The target is a glycosyltransferase from Planctomycetota.

Target sequence: MRVAHVITRMILGGAQENTLLTCEDLLRIHEDDVLLVTGPPLGPEGSLLERAQAHQVPLAMIPSLRREVHPWHDVVAYRHIRRVIEGFRPDVVHTHSAKAGILGRAAATAAHVPAIATGC

Starting minibinder sequence: QSPLNMSKEEKDAYVDKRLEDMDLMAAITMAVLMDAALERGKYGSSSKKQLKSFKKKFEARAKELQ

Here is the predicted structure of the unmutated complex.
Amino acid sequence: MRVAHVITRMILGGAQENTLLTCEDLLRIHEDDVLLVTGPPLGPEGSLLERAQAHQVPLAMIPSLRREVHPWHDVVAYRHIRRVIEGFRPDVVHTHSAKAGILGRAAATAAHVPAIATGC
Amino acid sequence: QSPLNMSKEEKDAYVDKRLEDMDLMAAITMAVLMDAALERGKYGSSSKKQLKSFKKKFEARAKELQ
């Protein structure tokens, strides 16, 4: 099974750590293909990207995917997420935050992804 | 060139240009995002007014594309 996880940013936090653990489990225990789609880890909280790389979790970086709403960034982010999803061809897209949920669900719908799941 | 540093006027002009290139799904998505920002964001009255203007433009574009 091919699973893409979409989250706005991978900063140090409980939800982000749970998302990373889920990706690691899918990759190792279930032998699933996994892709973590995320924006830059901006802000003072730190980054989980280095940990994801150390655990060999495949990453797709969306530079324009930011927590703050900016119509220009958000159009670019939607198009980029859609292109990444189309190239990966996931069976499931799982979204993990409010902005990533809105943009990720729209992109997955436009890419004809069979299953779309929302997390907290 | 960073969109994060655009003035309100620059953002408004940029949105007008993007409306011409937008497909239906993008227009709907952007309108939903403007609603979510208005509902959840802590913006001053000027910024809220601009977000409402963006929402109306995206909604009108979506209606044109239906």
């Amino acid at each position: 099974m091919r699973v893409a996880h979409v989250i706005t940013r991978m900063i140090l936090g409980g939800a982000q750590e749970n998302t990373l653990l889920t990706c690691e489990d899918l990759l190792r225990i279930h032998e699933d293909d996994v892709l973590l789609v995320t924006g830059p880890p901006l802000g003072p909280e730190g980054s989980l990207l280095e940990r994801a790389q150390a655990h060999q979790v495949p990453l797709a970086m969306i530079p324009s995917l930011r927590r703050e709403v900016h119509p220009w960034h958000d159009v670019v982010a939607y198009r980029h997420i859609r292109r990444v999803i189309e190239g990966f061809r996931p069976d499931v897209v799982h979204t993990h935050s409010a902005k990533a949920g809105i943009l990720g669900r729209a992109a997955a719908t436009a890419a004809h992804v069979p299953a779309i799941a929302t997390g907290c | 060139q960073s969109p994060l540093n655009m003035s309100k006027e620059e953002k408004d002009a940029y949105v007008d240009k993007r409306l011409e290139d937008m497909d239906l799904m993008a227009a709907i998505t952007m309108a939903v995002l403007m609603d979510a920002a208005l509902e959840r964001g802590k913006y001053g009255s000027s910024s809220k007014k601009q977000l409402k203007s963006f929402k109306k433009k995206f909604e009108a574009r979506a209606k044109e594309l239906q």

All structures here are computed models, and the binding outcomes are predictions drawn from them rather than measurements.

## Variant 1

If we make Y14K and L33T in the binder, do we lose affinity?

Result: Yes, predicted affinity falls. Neither binder Y14 in helix 1 nor L33 in helix 2 has a steady target contact beforehand, and the variant cannot be placed reliably. Losing hydrophobic side chains may unsettle the binder's own packing. The starting design remains the parent, the best design so far.

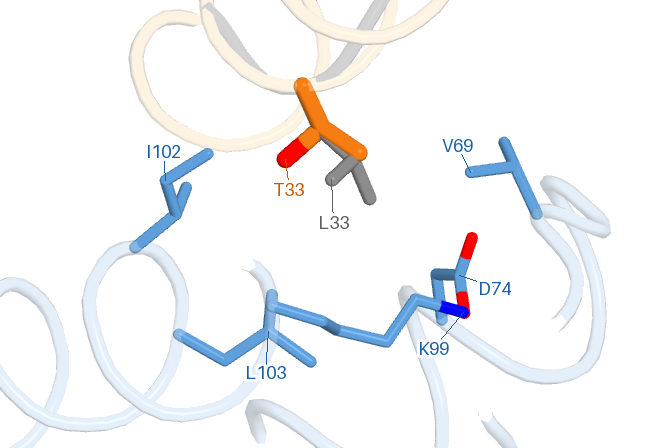
L33T overlaid on the parent's pose, with the old side chain gray, the new one orange, and target V69, D74 and L103 blue. Here and below, any dashes link polar atoms that lie close in one sampled model; some don't hold up in repeat predictions, and the text doesn't count them.

## Variant 2

How would you characterise the binding outcome of L4E with M34F?

Result: Predicted binding is about unchanged. Binder position 4 stays out of contact, while position 34, previously unengaged, meets target M1 and L26 in a shifted pose. Binder T29 and Y43 gain hydrogen bonds to target N18 and D91, respectively, but the new contacts bring no advantage, and the parent stays.

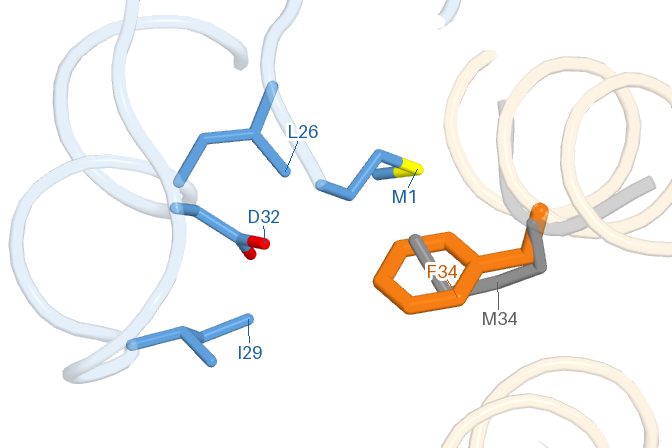
M34F in the new pose, with the parent overlaid, near target M1 and L26.

## Variant 3

Would L4K with Y14R likely compromise the binder's hold on the target?

Result: Yes, the hold is predicted to weaken. Neither original residue engages the target consistently, and the variant finds no dependable pose. Lost contacts do not explain this, and neither added positive charge is kept.

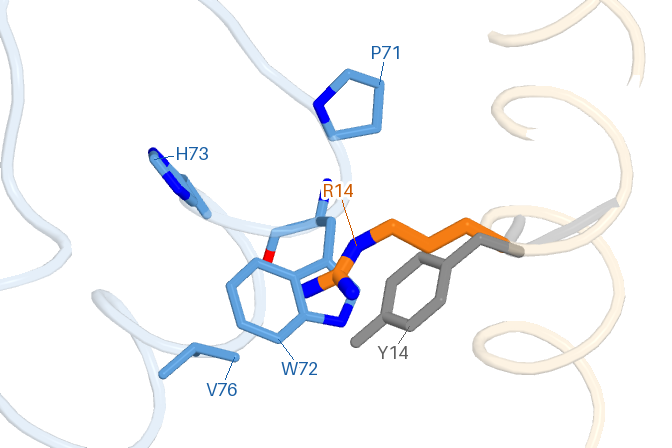
Y14R overlaid on the parent's pose, near target W72, H73 and V76.

## Variant 4

If we swap in P3R, does the binder hold on any differently?

Result: Not really; the modelled hold is much as before. Arginine replaces an unengaged loop proline and forms a salt bridge with target D33, while binder Y43 gains a hydrogen bond to target H30. Such polar pairs may only just repay the cost of shedding water. The parent stays.

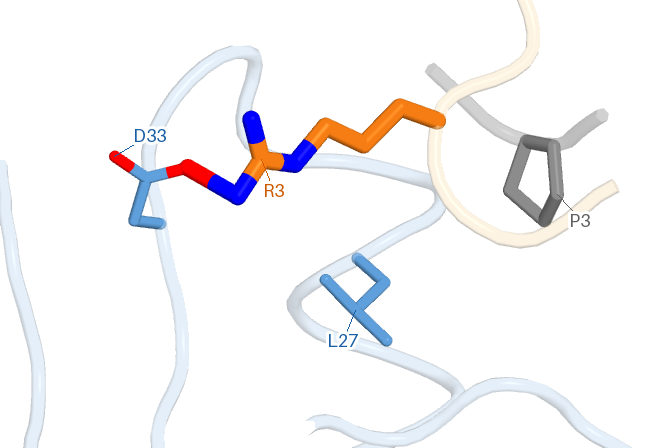
P3R in the new pose, with the parent overlaid, near target L27 and D33.

## Variant 5

Consider K11M with M22S. Does the pair raise, lower or preserve binding?

Result: It lowers predicted binding and is dropped. Binder K11 in helix 1 and M22 in the following loop have no stable target contacts to lose, so it is unclear why the variant lacks a convincing pose.

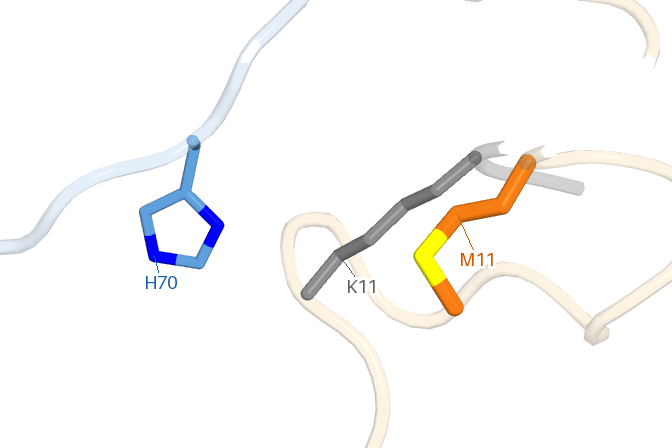
K11M overlaid on the parent's pose, near target H70.

## Variant 6

Does P3Y render the binder less effective?

Result: No; it is predicted to bind about equally well. Unlike proline, the tyrosine rests against target H70 and P71. The pose shifts, bringing binder M25 against target Y78 and letting the backbone of binder D21 hydrogen-bond to target R79. With no clear gain, the parent stays.

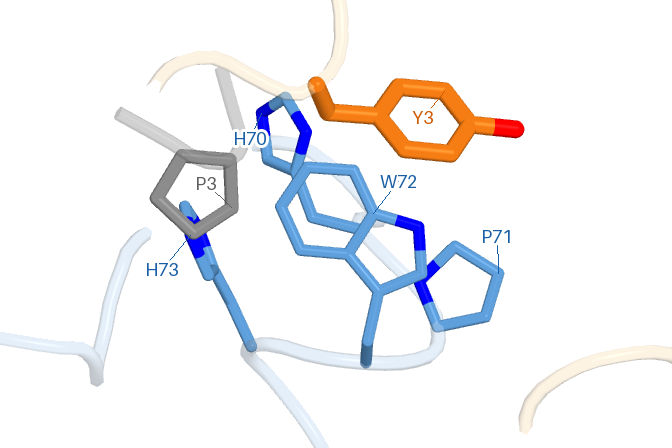
P3Y beside target H70, P71, W72 and H73.

## Variant 7

If we make D23T and M25E, do we lose affinity?

Result: No, predicted affinity is roughly kept. Both binder positions start without steady contacts. Afterwards, T23 in the loop hydrogen-bonds to target N18, while binder E25 in helix 2 only grazes target N18 and C120. These contacts seem too modest to matter, and neither mutation is kept.

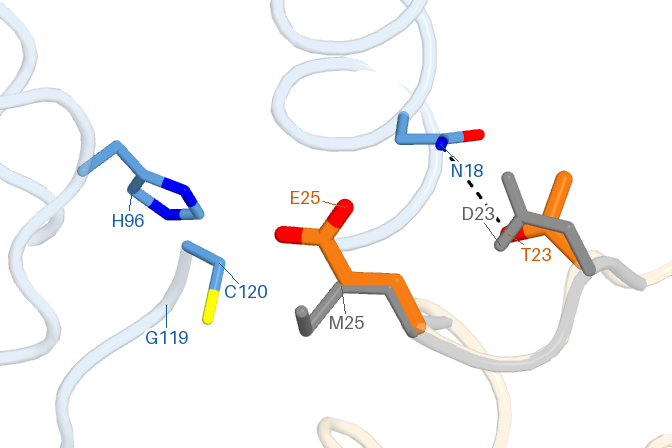
D23T and M25E in the new pose, with the parent overlaid, near target N18 and C120.

## Variant 8

What is the binding outcome of Y14L with M34Y?

Result: Predicted binding is impaired. Neither binder position has a lasting target contact in the parent, and the variant has no well-defined placement. The contacts offer no explanation, and both mutations are set aside.

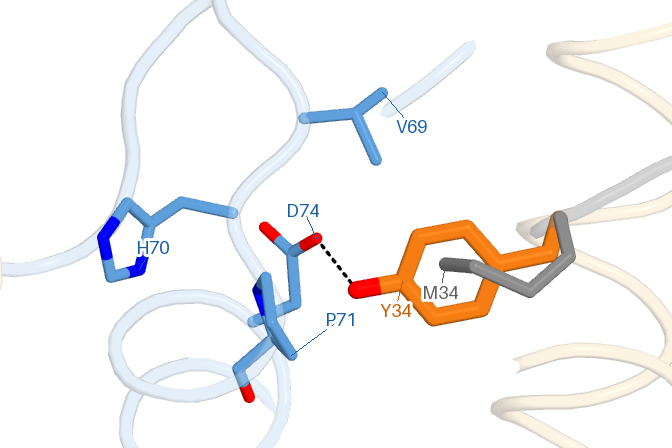
M34Y near target V69, H70, P71 and D74.

## Variant 9

Would P3S likely compromise the binder's hold?

Result: Unlikely; the computed hold stays about the same. Where proline makes no steady contact, the small serine brushes target L27 and E31, and binder L51 meets target H30. Like arginine and tyrosine here, serine offers no reason to change parent.

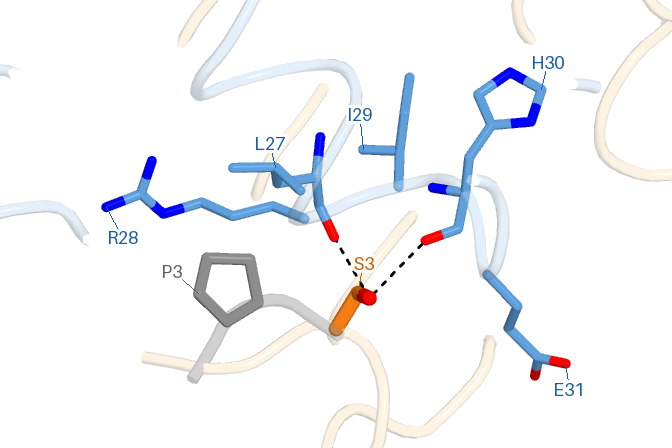
P3S in the new pose, with the parent overlaid, near target L27, H30 and E31.

## Variant 10

If we swap in K11R, does the binder hold on any differently?

Result: Yes, it is predicted to hold on better. The lysine has no consistent partner, but the arginine lies against target W72, plausibly because its flat, charged guanidinium group suits an aromatic ring. The pose shifts, and binder V15, M22 and F58 meet target W72, V75 and P71, respectively. This variant becomes the parent.

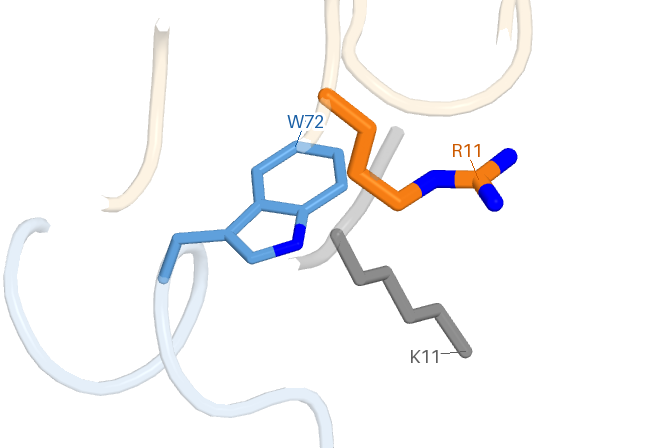
K11R in the new pose, with the previous parent overlaid, beside target W72.

## Variant 11

Consider D21S with F58Q. Does the pair raise, lower or preserve binding?

Result: It sharply lowers predicted binding. In the parent, the backbone of binder D21 hydrogen-bonds to target R79, and binder F58 in helix 3 covers target P71 and V75. The variant has no reliable pose and is dropped. Polar glutamine may suit that nonpolar patch poorly, though neither mutation is tested alone.

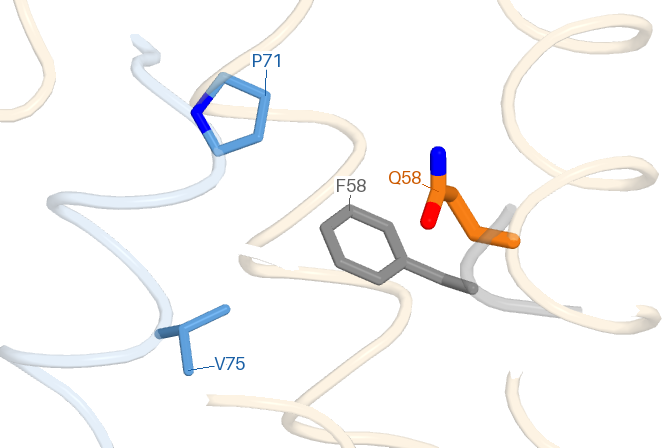
F58Q overlaid on the parent's pose, near target P71 and V75.

## Variant 12

Does D21E with M22Q render the binder less effective?

Result: Yes, far less effective, by prediction. The parent's D21 backbone bonds to target R79, and its M22 touches target V75; the variant cannot be placed with confidence. A polar amide beside valine could be responsible, as could a disturbed end of helix 1. The parent stays.

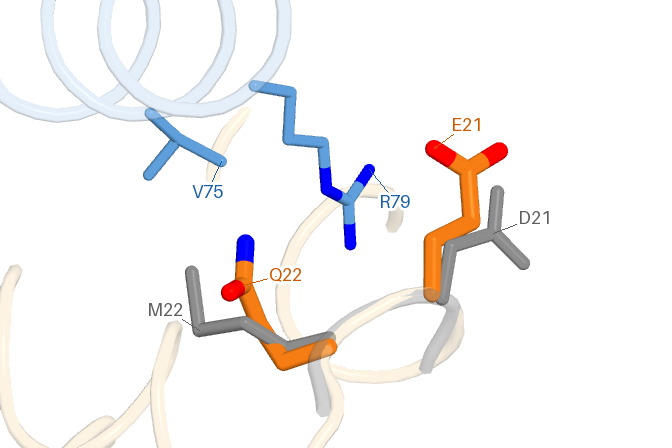
D21E and M22Q overlaid on the parent's pose, near target V75 and R79.

## Variant 13

If we make A26I, do we lose affinity?

Result: No, expected affinity is about the same. Binder A26 in helix 2 touches target Y78, and the larger isoleucine also reaches target V75 and R79. Binder V32 and M34 gain contacts with target I102 and V69, but binder M22 and F58 leave target V75. Gains and losses seem to cancel, and the parent stays.

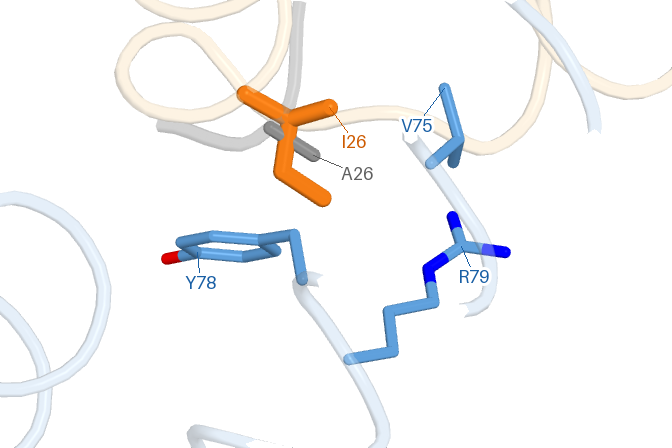
A26I beside target V75, Y78 and R79.

## Variant 14

How would you characterise the binding outcome of M34K?

Result: Predicted binding is severely impaired. Binder M34 in helix 2 sits against target P71, and with lysine no credible pose emerges. Burying a charge against the nonpolar proline ring is probably costly. Methionine stays.

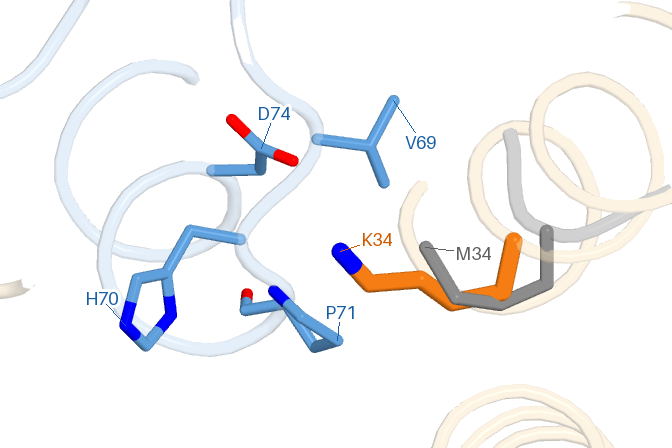
M34K overlaid on the parent's pose, near target V69, P71 and D74.

## Variant 15

Would D16N likely compromise the binder's hold?

Result: Unlikely; the hold is predicted to tighten. Neither aspartate nor asparagine at this helix 1 position steadily touches the target, and binder M22 and F58 lose contact with target V75. The contacts do not explain the gain, though removing a negative charge might help indirectly. D16N joins K11R in the parent.

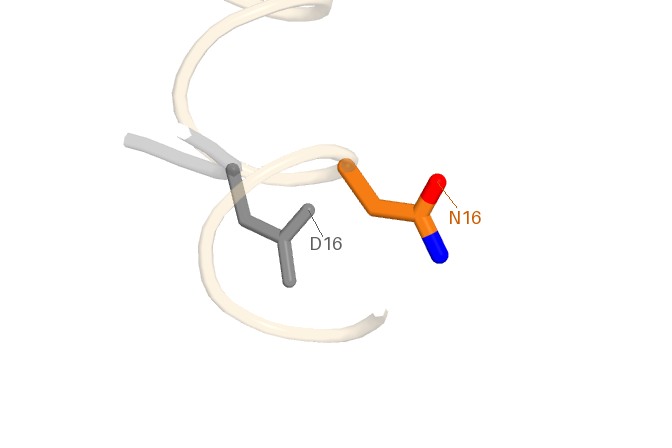
D16N, with no target residue close enough to be drawn.

## Variant 16

If we swap in R18E and M30Y, does the binder hold on any differently?

Result: Yes, the modelled hold is far better. Binder position 18 trades contact with target W72 for a salt bridge to target R79. Binder M30 touches target P71, D74 and V75, whereas its replacement lies against target V75 and Y78. As the pose shifts, binder P3 reaches target V76, and binder L4 meets target W72 and H73. Binder D21, A26 and T29 release target R79, Y78 and L103, respectively.

Charge pairing and aromatic packing may both help, but their contributions cannot be separated. Both mutations enter the parent.

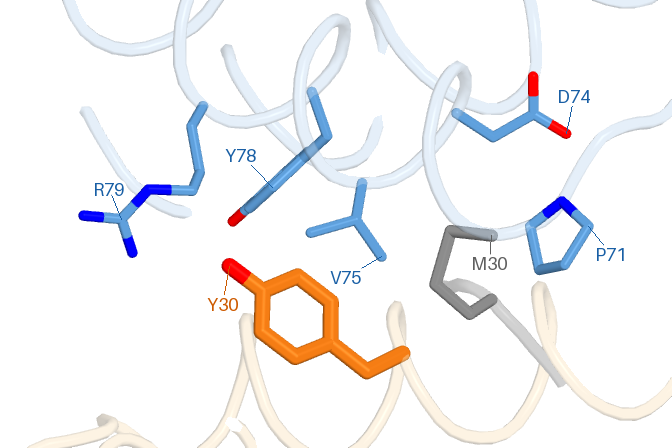
M30Y beside target P71, D74, V75, Y78 and R79.

## Variant 17

Consider A37F. Does it raise, lower or preserve binding?

Result: It greatly lowers predicted binding. Binder A37 in helix 2 fits against target P71, and phenylalanine leaves the complex without a settled arrangement. The ring is probably too bulky for a space that suits a methyl group. Alanine stays.

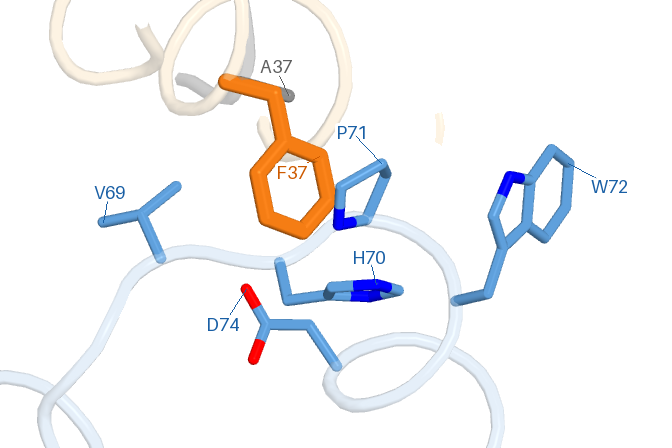
A37F overlaid on the parent's pose, near target V69, P71 and W72.

## Variant 18

Does V15R with A36Q render the binder less effective?

Result: Yes, it is predicted to bind far less well. Binder V15 lies against target W72, while binder A36 only skims target V69. With both replaced, no trustworthy pose remains. Arginine may disrupt the packing around the tryptophan, or glutamine may crowd the target loop. Neither is kept.

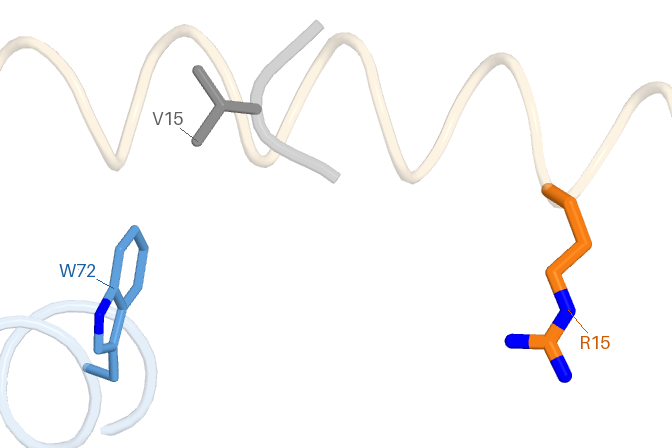
V15R overlaid on the parent's pose, beside target W72.

## The best design

The best design carries K11R, D16N, R18E and M30Y. It is predicted to bind far better than the start, and its interface is modelled with confidence.

Final sequence: QSPLNMSKEERDAYVNKELEDMDLMAAITYAVLMDAALERGKYGSSSKKQLKSFKKKFEARAKELQ

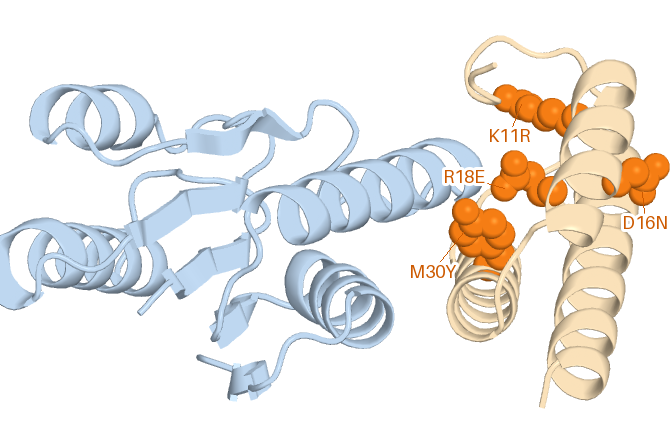
The final complex, with the target pale blue, the binder pale orange and the mutated side chains as orange spheres.

## What this target wants

The predictions favor a largely nonpolar surface covering target P71, W72, V75 and Y78. Target W72 is the centrepiece, surrounded by binder P3, L4, R11, Y14, V15, M34 and F54. Hydrophobic and aromatic side chains suit this cluster, along with arginine at binder position 11, whose benefit is seen on its own. Target P71 meets binder M34, A37 and L51, with a nonpolar residue favored at 34 and a small one at 37.

Binder helix 2 extends this surface: aromatic Y30 covers target V75 and Y78, while binder M25, T29 and L33 reach the target helix bearing L103 and A106. Acidic binder E18 and D23 pair with target R79 and R82, although the gain from E18 is seen only together with Y30. Away from the interface, asparagine is favored over aspartate at binder position 16.

The predictions argue against lysine at binder position 34 and a bulky ring at 37. More tentatively, since the evidence comes from paired mutations, they discourage replacing binder Y14 or making V15, M22 or F58 polar. New contacts alone are a poor guide, as several variants add them without improving predicted binding.